# A nanobody on the helical face of a YpoC-like protein

The binder covered a mostly helical face of a YpoC-like domain-containing protein from Sporosarcina, where glutamates and amide side chains surround a small hydrophobic patch. The structures and binding effects described here were all computed, and none was observed experimentally.

Target sequence: MNRFSKDLLKPYFEPWDNVKEAIEQMYEENNPGKIEQMEQSIQQYIQLLEYGGTEINDLTGKNEYILLPLNGSERLEFIKKQIHSRYAFVQLSALFDETRKKAARLSVTH

Starting nanobody: EVQLVESGGGVVQPGGSLRLSCVASRIIPRLGIAAWYRQTPGNQRDWLATINIEGVKSYADSVKGRFTVSRDNAKNTVYLQMNSLRPEDTALYYCRDMKTGYWGQGTLVTVSS

Predicted structure:
């Protein structure tokens, strides 16, 4: 079973899948509890990236997370800086979705 | 039919303690994020505390240090431990599933001599 299989990735996506609709509601209501929930979800996203591992970027020569989407490092930093804004939720949701699609592609090619 | 059932309310003297429970039915098979609120007559429901399935918690300033939220995922149950109760804590207490927006019927807490 390759490391990008749905079964192996389930523990890394399931926490987000279980809470994302509730967090969206908390932003709509401006519930103060949204911040701790978003901080936990960002940590879960980073753990997903760490599980996916790194590879050398041929253009920069640096290790980059295999599962990180285009411009993902910059997007993640803006999410942390904008955490009080609904924009942070929208961007984190997009990162999770893009990472899911990338992992699915990688699981099929192996 | 009601999807959440609160219990544990009652009459207690100032400085006392109560533990509220919120049990979710099969229609809410897993409380992802649950929250506690309270309401006095003529006012909107005030948020008190939130807890997610992994135990990450947050509290309103008015109850921080006196109230503790917890959960038992095997029982699909969330608790509110209320210590150092004051007369101003007298209210109807609700739990809410933040995913569905469902409320329970509430449990009454009265703090008086």

Numbering runs sequentially along each chain, without an antibody scheme. In the starting model, binder Ile33 lay against the target's Val19, Ala22, Met26 and Gln37, and framework Tyr37 and Trp47 met the target around Asn31. Binder Arg30, Arg96 and Lys99 paired with target Glu14, Glu29 and Glu21, respectively. Each mutant was built on and compared with the incumbent, the best design up to that point.

## 1. Arg30Lys, Glu54Arg, Lys57Arg

This mutant showed sharply reduced predicted binding and had no reliable pose. Arg30 had formed a salt bridge with target Glu14, whereas Glu54 and Lys57 had only grazed the target. Weakening that bridge or reversing the charge at 54 could have been responsible.

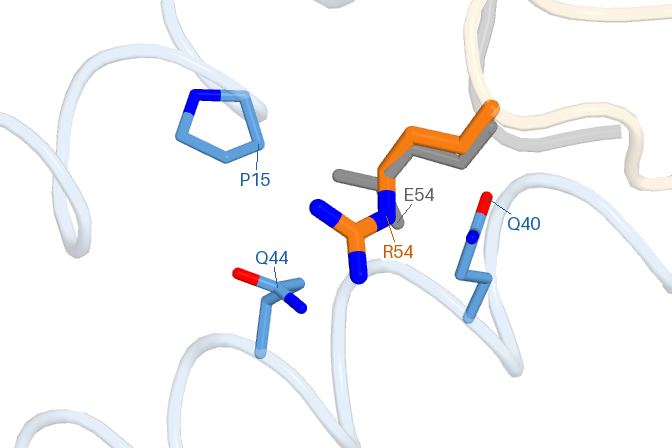
Glu54Arg near Pro15, Gln40 and Gln44, with the old side chain gray, the new one orange and target residues blue. Dashes in these pictures mark polar contacts in a single prediction; the description keeps to bonds found in a majority of the models.

## 2. Ile33Tyr, Ser58His

Per the model, binding moved far downward, and the complex could not be placed with confidence. Ile33 had occupied the hydrophobic patch and Ser58 had rested on target Glu36. Both replacements added rings, perhaps more bulk than the interface could hold.

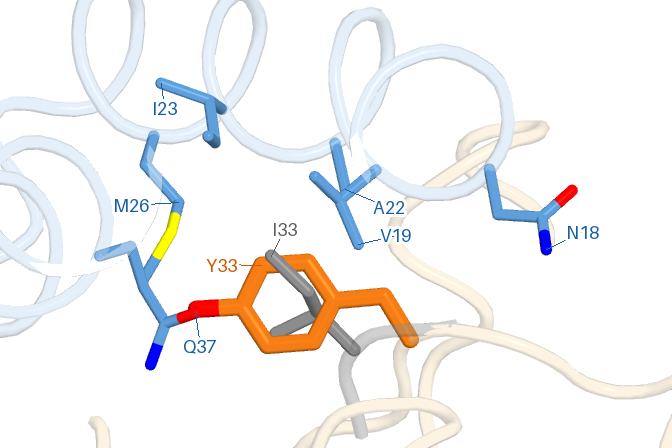
Ile33Tyr beside target Val19, Ala22, Met26 and Gln37.

## 3. Ile33Phe, Met98Leu, Thr100Ser

With these changes, contact with the target was expected to weaken greatly. No dependable pose emerged. Met98 had leaned on target Ala22, and Thr100 had no lasting contact. An aromatic at 33 was the feature shared with mutant 2, again suggesting crowding.

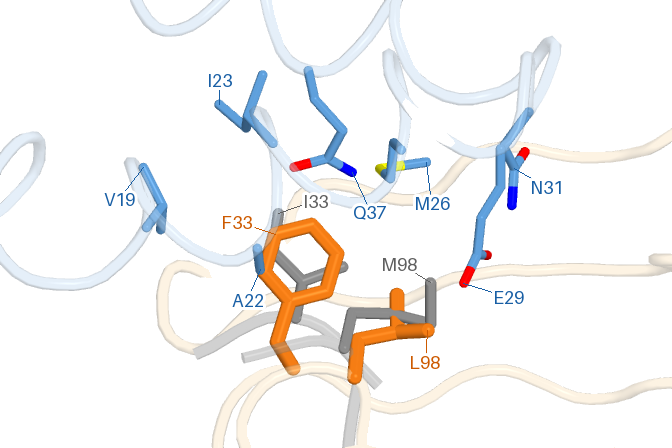
Ile33Phe and Met98Leu around target Val19, Ala22 and Met26.

## 4. Ile33Val, Thr50Asn, Ser58Gly

When these went into the binder, predicted affinity rose, and all three were carried forward. The smaller Val33 kept target Val19 and Ala22 but released Met26 and Gln37. Thr50 had rested against Met26, whereas Asn50 hydrogen-bonded to the backbone of target Gly33. Gly58 scarcely reached Glu36, and binder Arg30 traded its Glu14 salt bridge for a hydrogen bond to Asn18. Less bulk and a new backbone bond plausibly improved the fit, though no change was isolated.

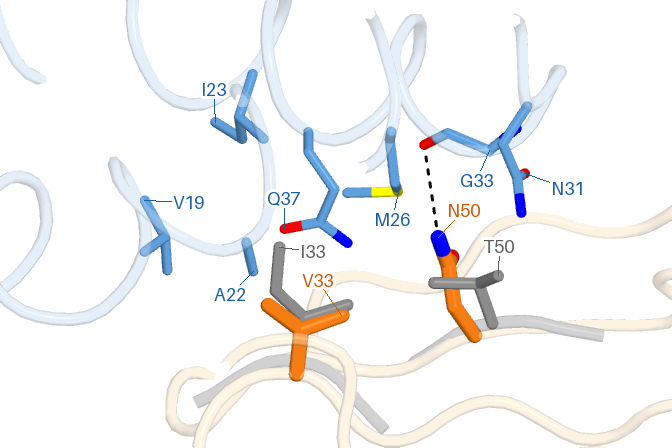
Ile33Val and Thr50Asn near target Val19, Ala22, Met26 and Gly33.

## 5. Val33Phe, Lys57Asn, Gly58Tyr

This variant showed far weaker predicted binding, with no trustworthy pose. Phenylalanine replaced the compact valine on target Val19 and Ala22, and tyrosine replaced a glycine beside Glu36, which Lys57 had also brushed. Either ring may have held the surfaces apart.

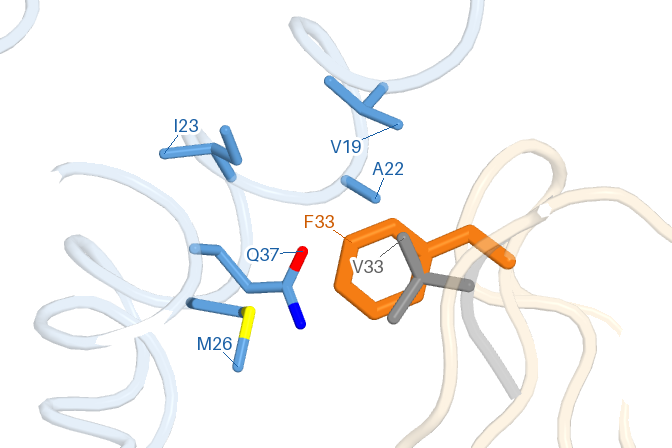
Val33Phe against target Val19, Ala22 and Met26.

## 6. Ile53Leu, Lys99Arg

Modelled binding moved upward, and this pair joined the incumbent. Leu53 touched target Asn18 as isoleucine had. Arg99 still lay along target Glu21 but lacked the lysine's salt bridge, so the contacts did not explain the gain.

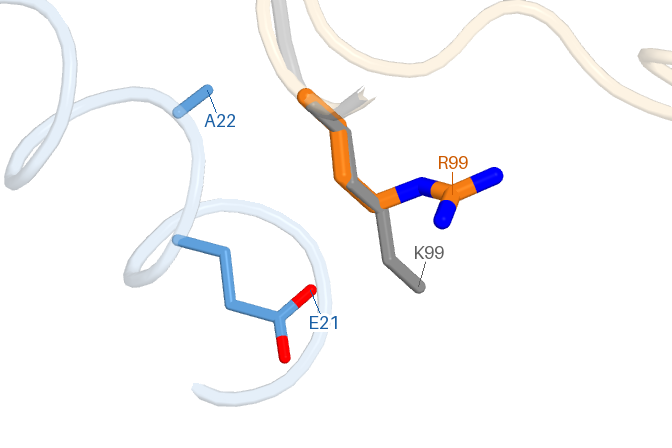
Lys99Arg beside target Glu21 and Ala22.

## 7. Gly32Leu

With Gly32Leu, the model indicated that contact should strengthen, and the change was kept. Glycine had made no stable contact, but leucine settled against target Asn18. Binder Arg99 now formed a salt bridge with Glu21, while Leu53 and Met98 loosened from Asn18 and Ala22. The gain belonged to this one change, probably because it covered exposed helix surface and perhaps stiffened CDR1.

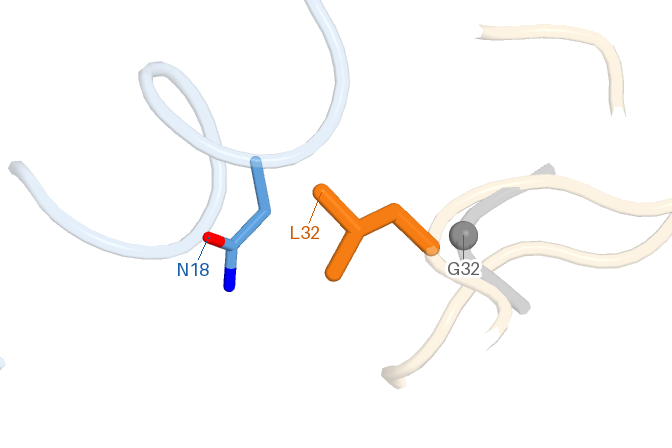
Gly32Leu next to target Asn18.

## 8. Leu32Ile, Arg96Lys, Met98Val

Predicted affinity fell steeply. Ile32 added target Val19 to its Asn18 contact, Lys96 preserved the Glu29 salt bridge, and Val98 pressed on Ala22 and Met26, which methionine had only skimmed. However, binder Val33 shifted from Val19 to Met26, and Asn50 lost its hydrogen bonds to Gly33 and Gln37, the latter formed since mutant 4. The extra packing seemed to cost better-placed polar contacts.

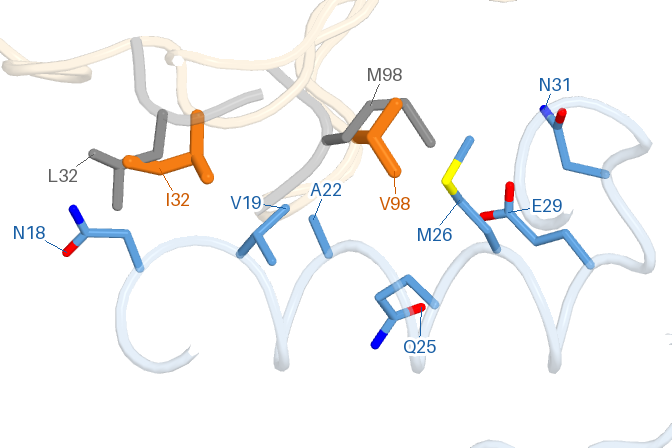
Met98Val and Leu32Ile near target Asn18, Val19, Ala22 and Met26.

## 9. Asn52Lys, Met98Phe, Arg99Ser

The mutant showed greatly reduced binding in the model, and its placement was uncertain. It replaced both Asn52, which had hydrogen-bonded to target Gln37, and Arg99, the partner of Glu21, while adding a ring at 98. Any of these could have hurt.

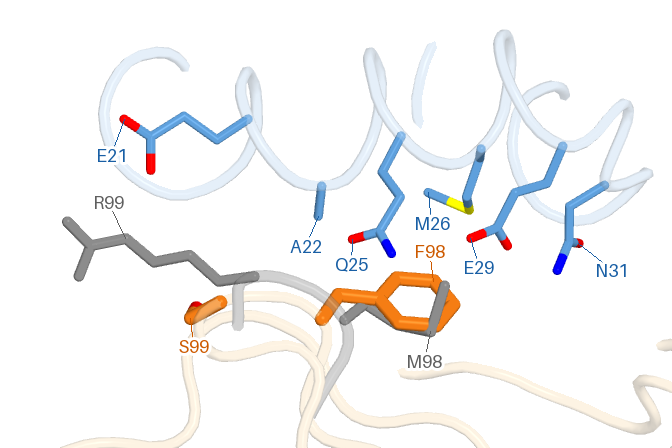
Met98Phe and Arg99Ser, laid onto the incumbent's pose, near target Glu21, Ala22 and Met26.

## 10. Ile51His, Asn52Gln, Met98Thr

Computed binding moved sharply downward, leaving no credible pose. Ile51 and Met98 had been marginal contacts. Glutamine retained the amide at 52 but may have overshot target Gln37, and histidine at 51 may have disturbed the packing beneath CDR2.

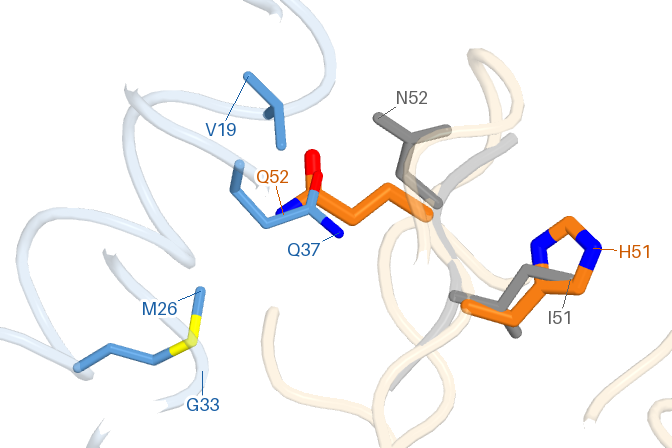
Asn52Gln and Ile51His, laid onto the incumbent's pose, near target Gly33 and Gln37.

## 11. Asn52Leu, Glu54Ser

Contact was predicted to weaken severely, and no convincing complex formed. Leucine is close to asparagine in size but could not supply its side-chain hydrogen bond to target Gln37. Serine also shortened a side chain that by now rested on target Pro15.

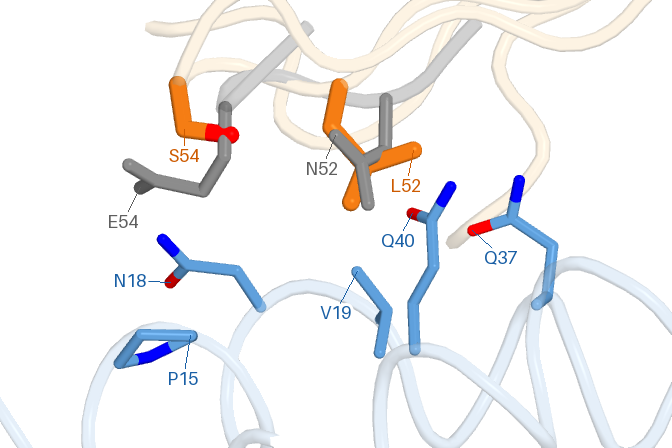
Asn52Leu and Glu54Ser near target Pro15, Gln37 and Gln40.

## 12. Asn50Thr, Met98Leu

Expected affinity fell. Restoring threonine removed the hydrogen bonds to target Gly33 and Gln37, leaving only glancing contact. Leu98 gained packing on Ala22 and Met26, which apparently could not compensate, much as in mutant 8.

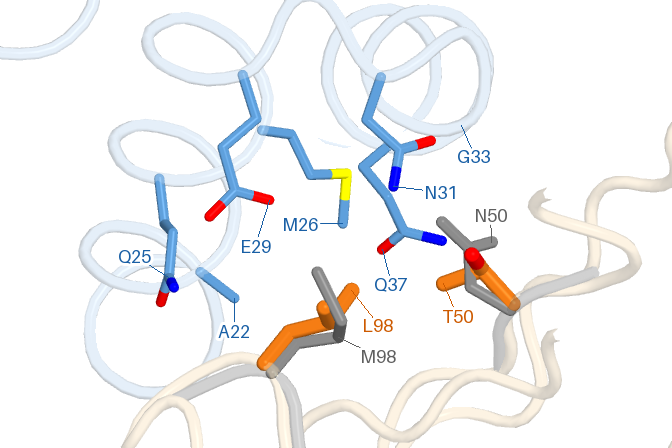
Met98Leu and Asn50Thr near target Ala22, Met26, Gly33 and Gln37.

## 13. Asn50Arg

The Asn50Arg variant showed much poorer predicted binding and no well-defined pose. This single change gave the clearest evidence about position 50. A short amide had reached the target's Gly33 backbone and Gln37, and arginine was probably too long for that space.

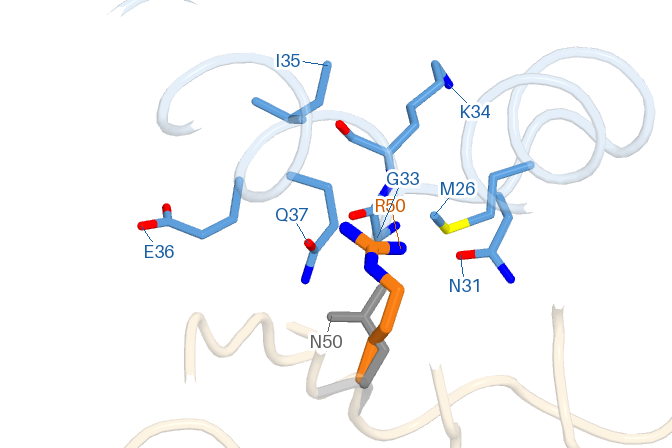
Asn50Arg, laid onto the incumbent's pose, among target Met26, Gly33, Glu36 and Gln37.

## 14. Asn52Ile, Lys57Asn, Gly58Gln

Per the model, binding dropped a long way. Ile52 touched target Gln37 without hydrogen bonding, Asn57 lost contact, and Gln58 lay against Glu36. Binder Trp47 and Asn50 let go of target Gly33, and Asn50 lost Gln37 too. New contacts from binder Tyr37 to Glu29, Met98 to Ala22 and Arg99 to the Asn18 backbone suggested that the nanobody had shifted, without making up for those losses.

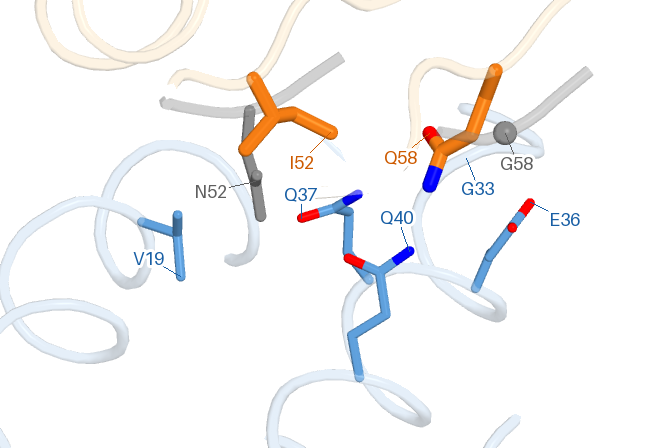
Asn52Ile and Gly58Gln near target Gly33, Glu36 and Gln37.

## 15. Arg30Lys, Lys57Arg

Contact was expected to persist essentially unchanged, and the incumbent stayed. Lys30 lost a faint contact with target Asn18, and Arg57 only brushed Glu36. These peripheral, charge-preserving swaps cast suspicion on Glu54Arg in mutant 1, although Arg30 had still held a salt bridge in that earlier background.

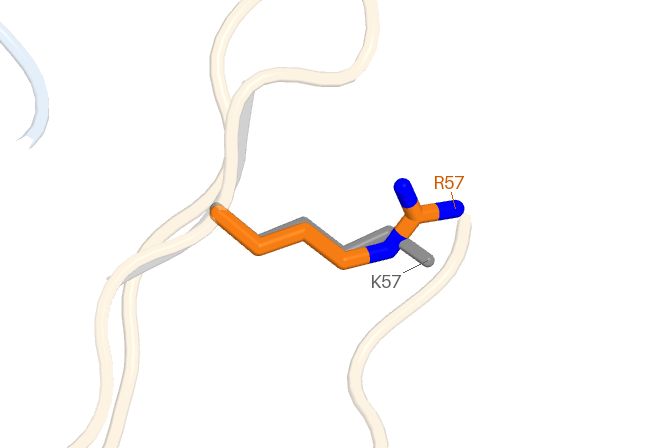
Lys57Arg, with no target residue close enough to draw.

## 16. Leu32Ile, Arg96Ala

Predicted affinity fell heavily, and the pose became unreliable. Alanine could not replace the salt bridge to target Glu29, a likely cause. Yet Ile32, replacing the leucine on Asn18, had also appeared in mutant 8 and could have shared the blame.

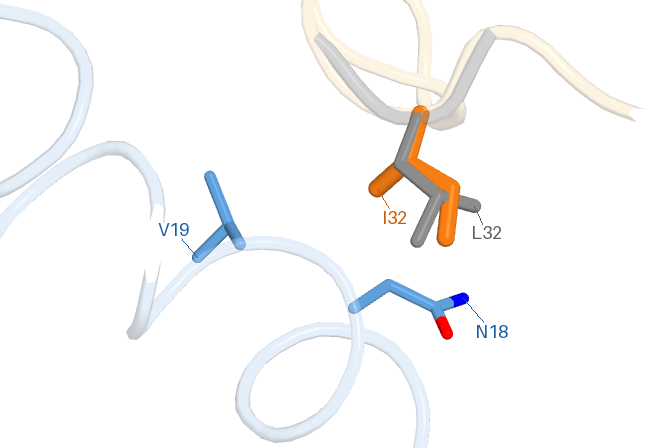
Leu32Ile, laid onto the incumbent's pose, beside target Asn18 and Val19.

## 17. Leu32Lys, Ile51Val, Leu53Arg

This mutant showed reduced predicted binding. Lys32 still lay on target Asn18, and Val51 and Arg53 remained marginal, but binder Arg99 lost its salt bridge to Glu21. That loss may have contributed, though the local contacts revealed little.

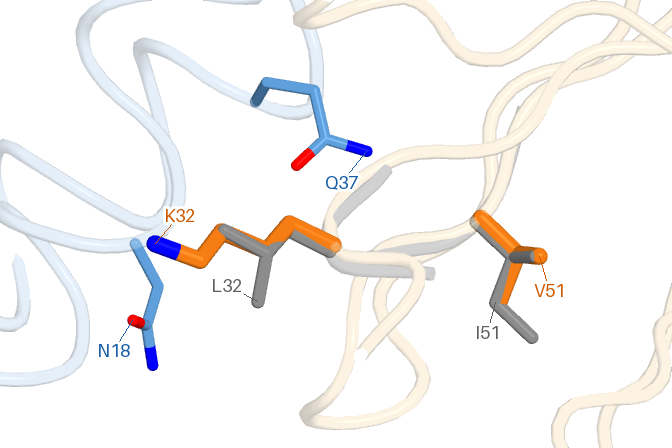
Leu32Lys and Ile51Val near target Asn18 and Gln37.

## 18. Met98Ser, Gly101Asn

Modelled binding moved steeply downward. Ser98 no longer approached target Met26, Glu29 or Asn31, and Asn101 just reached Gln25. The salt bridge from binder Arg99 to Glu21 disappeared here too, perhaps because the changes on either side reshaped CDR3.

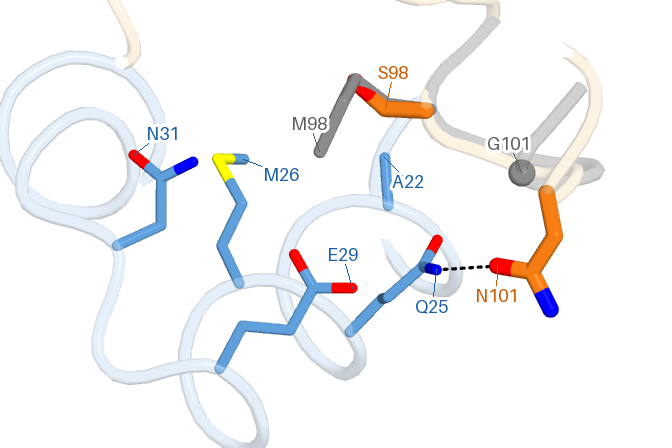
Met98Ser and Gly101Asn near target Ala22, Gln25 and Met26.

## 19. Val33Gly, Leu53Asn

With this pair, contact was predicted to weaken drastically, and no firm pose was found. Leu53 had hardly touched target Asn18, so the likelier cause was removing the valine that covered Val19 and Ala22.

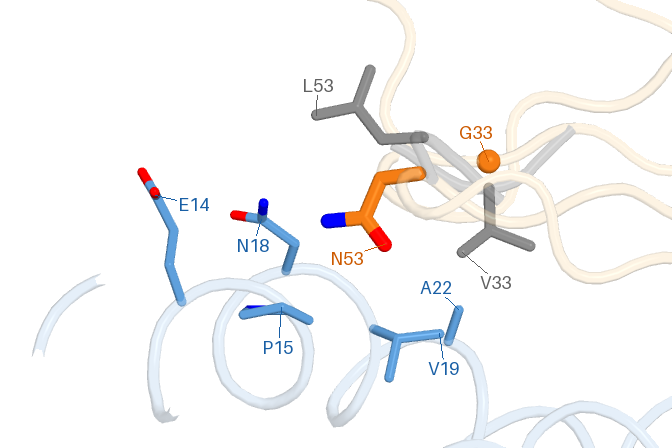
Val33Gly and Leu53Asn, laid onto the incumbent's pose, near target Asn18, Val19 and Ala22.

## The final design

The best design was mutant 7, carrying Gly32Leu, Ile33Val, Thr50Asn, Ile53Leu, Ser58Gly and Lys99Arg. Its interface was confidently modelled, and its predicted binding far exceeded that of the start.

Final nanobody: EVQLVESGGGVVQPGGSLRLSCVASRIIPRLLVAAWYRQTPGNQRDWLANINLEGVKGYADSVKGRFTVSRDNAKNTVYLQMNSLRPEDTALYYCRDMRTGYWGQGTLVTVSS

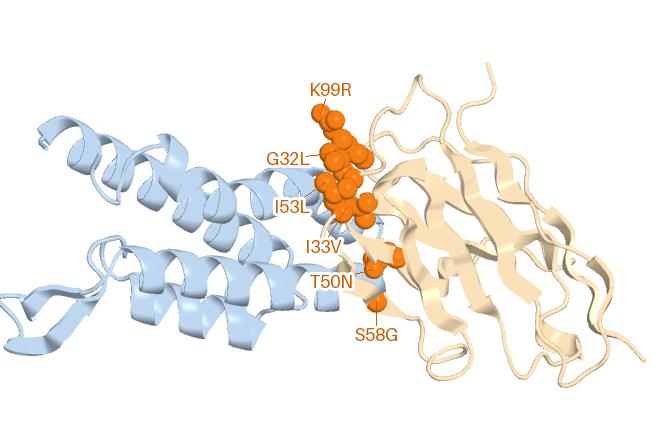
The final complex, with the target pale blue, the binder pale orange and side chains that differ from the start as orange spheres.

## What this target wants

The predictions favored a small aliphatic residue at binder position 33, with valine covering target Val19 and Ala22, and leucine at 32 against Asn18. They favored short amides at 50 and 52, with Asn50 bonding to the target's Gly33 backbone and both reaching Gln37. Arginines at 96 and 99 suited the acidic Glu29 and Glu21. Around this core, binder Tyr37 and Trp47 held the target's Asn31 to Gly33 stretch, Glu54 rested on Pro15, and Val56 met Gln37 and Gln40.

The models argued against arginine at 50 and, less directly, against aromatics or glycine at 33, bulk at 58, loss of the charge at 96, and replacing Asn52 or Met98. Those latter changes always came with others, so their individual costs remained uncertain. Added packing never improved predicted binding when the Asn50 hydrogen bonds were lost with it.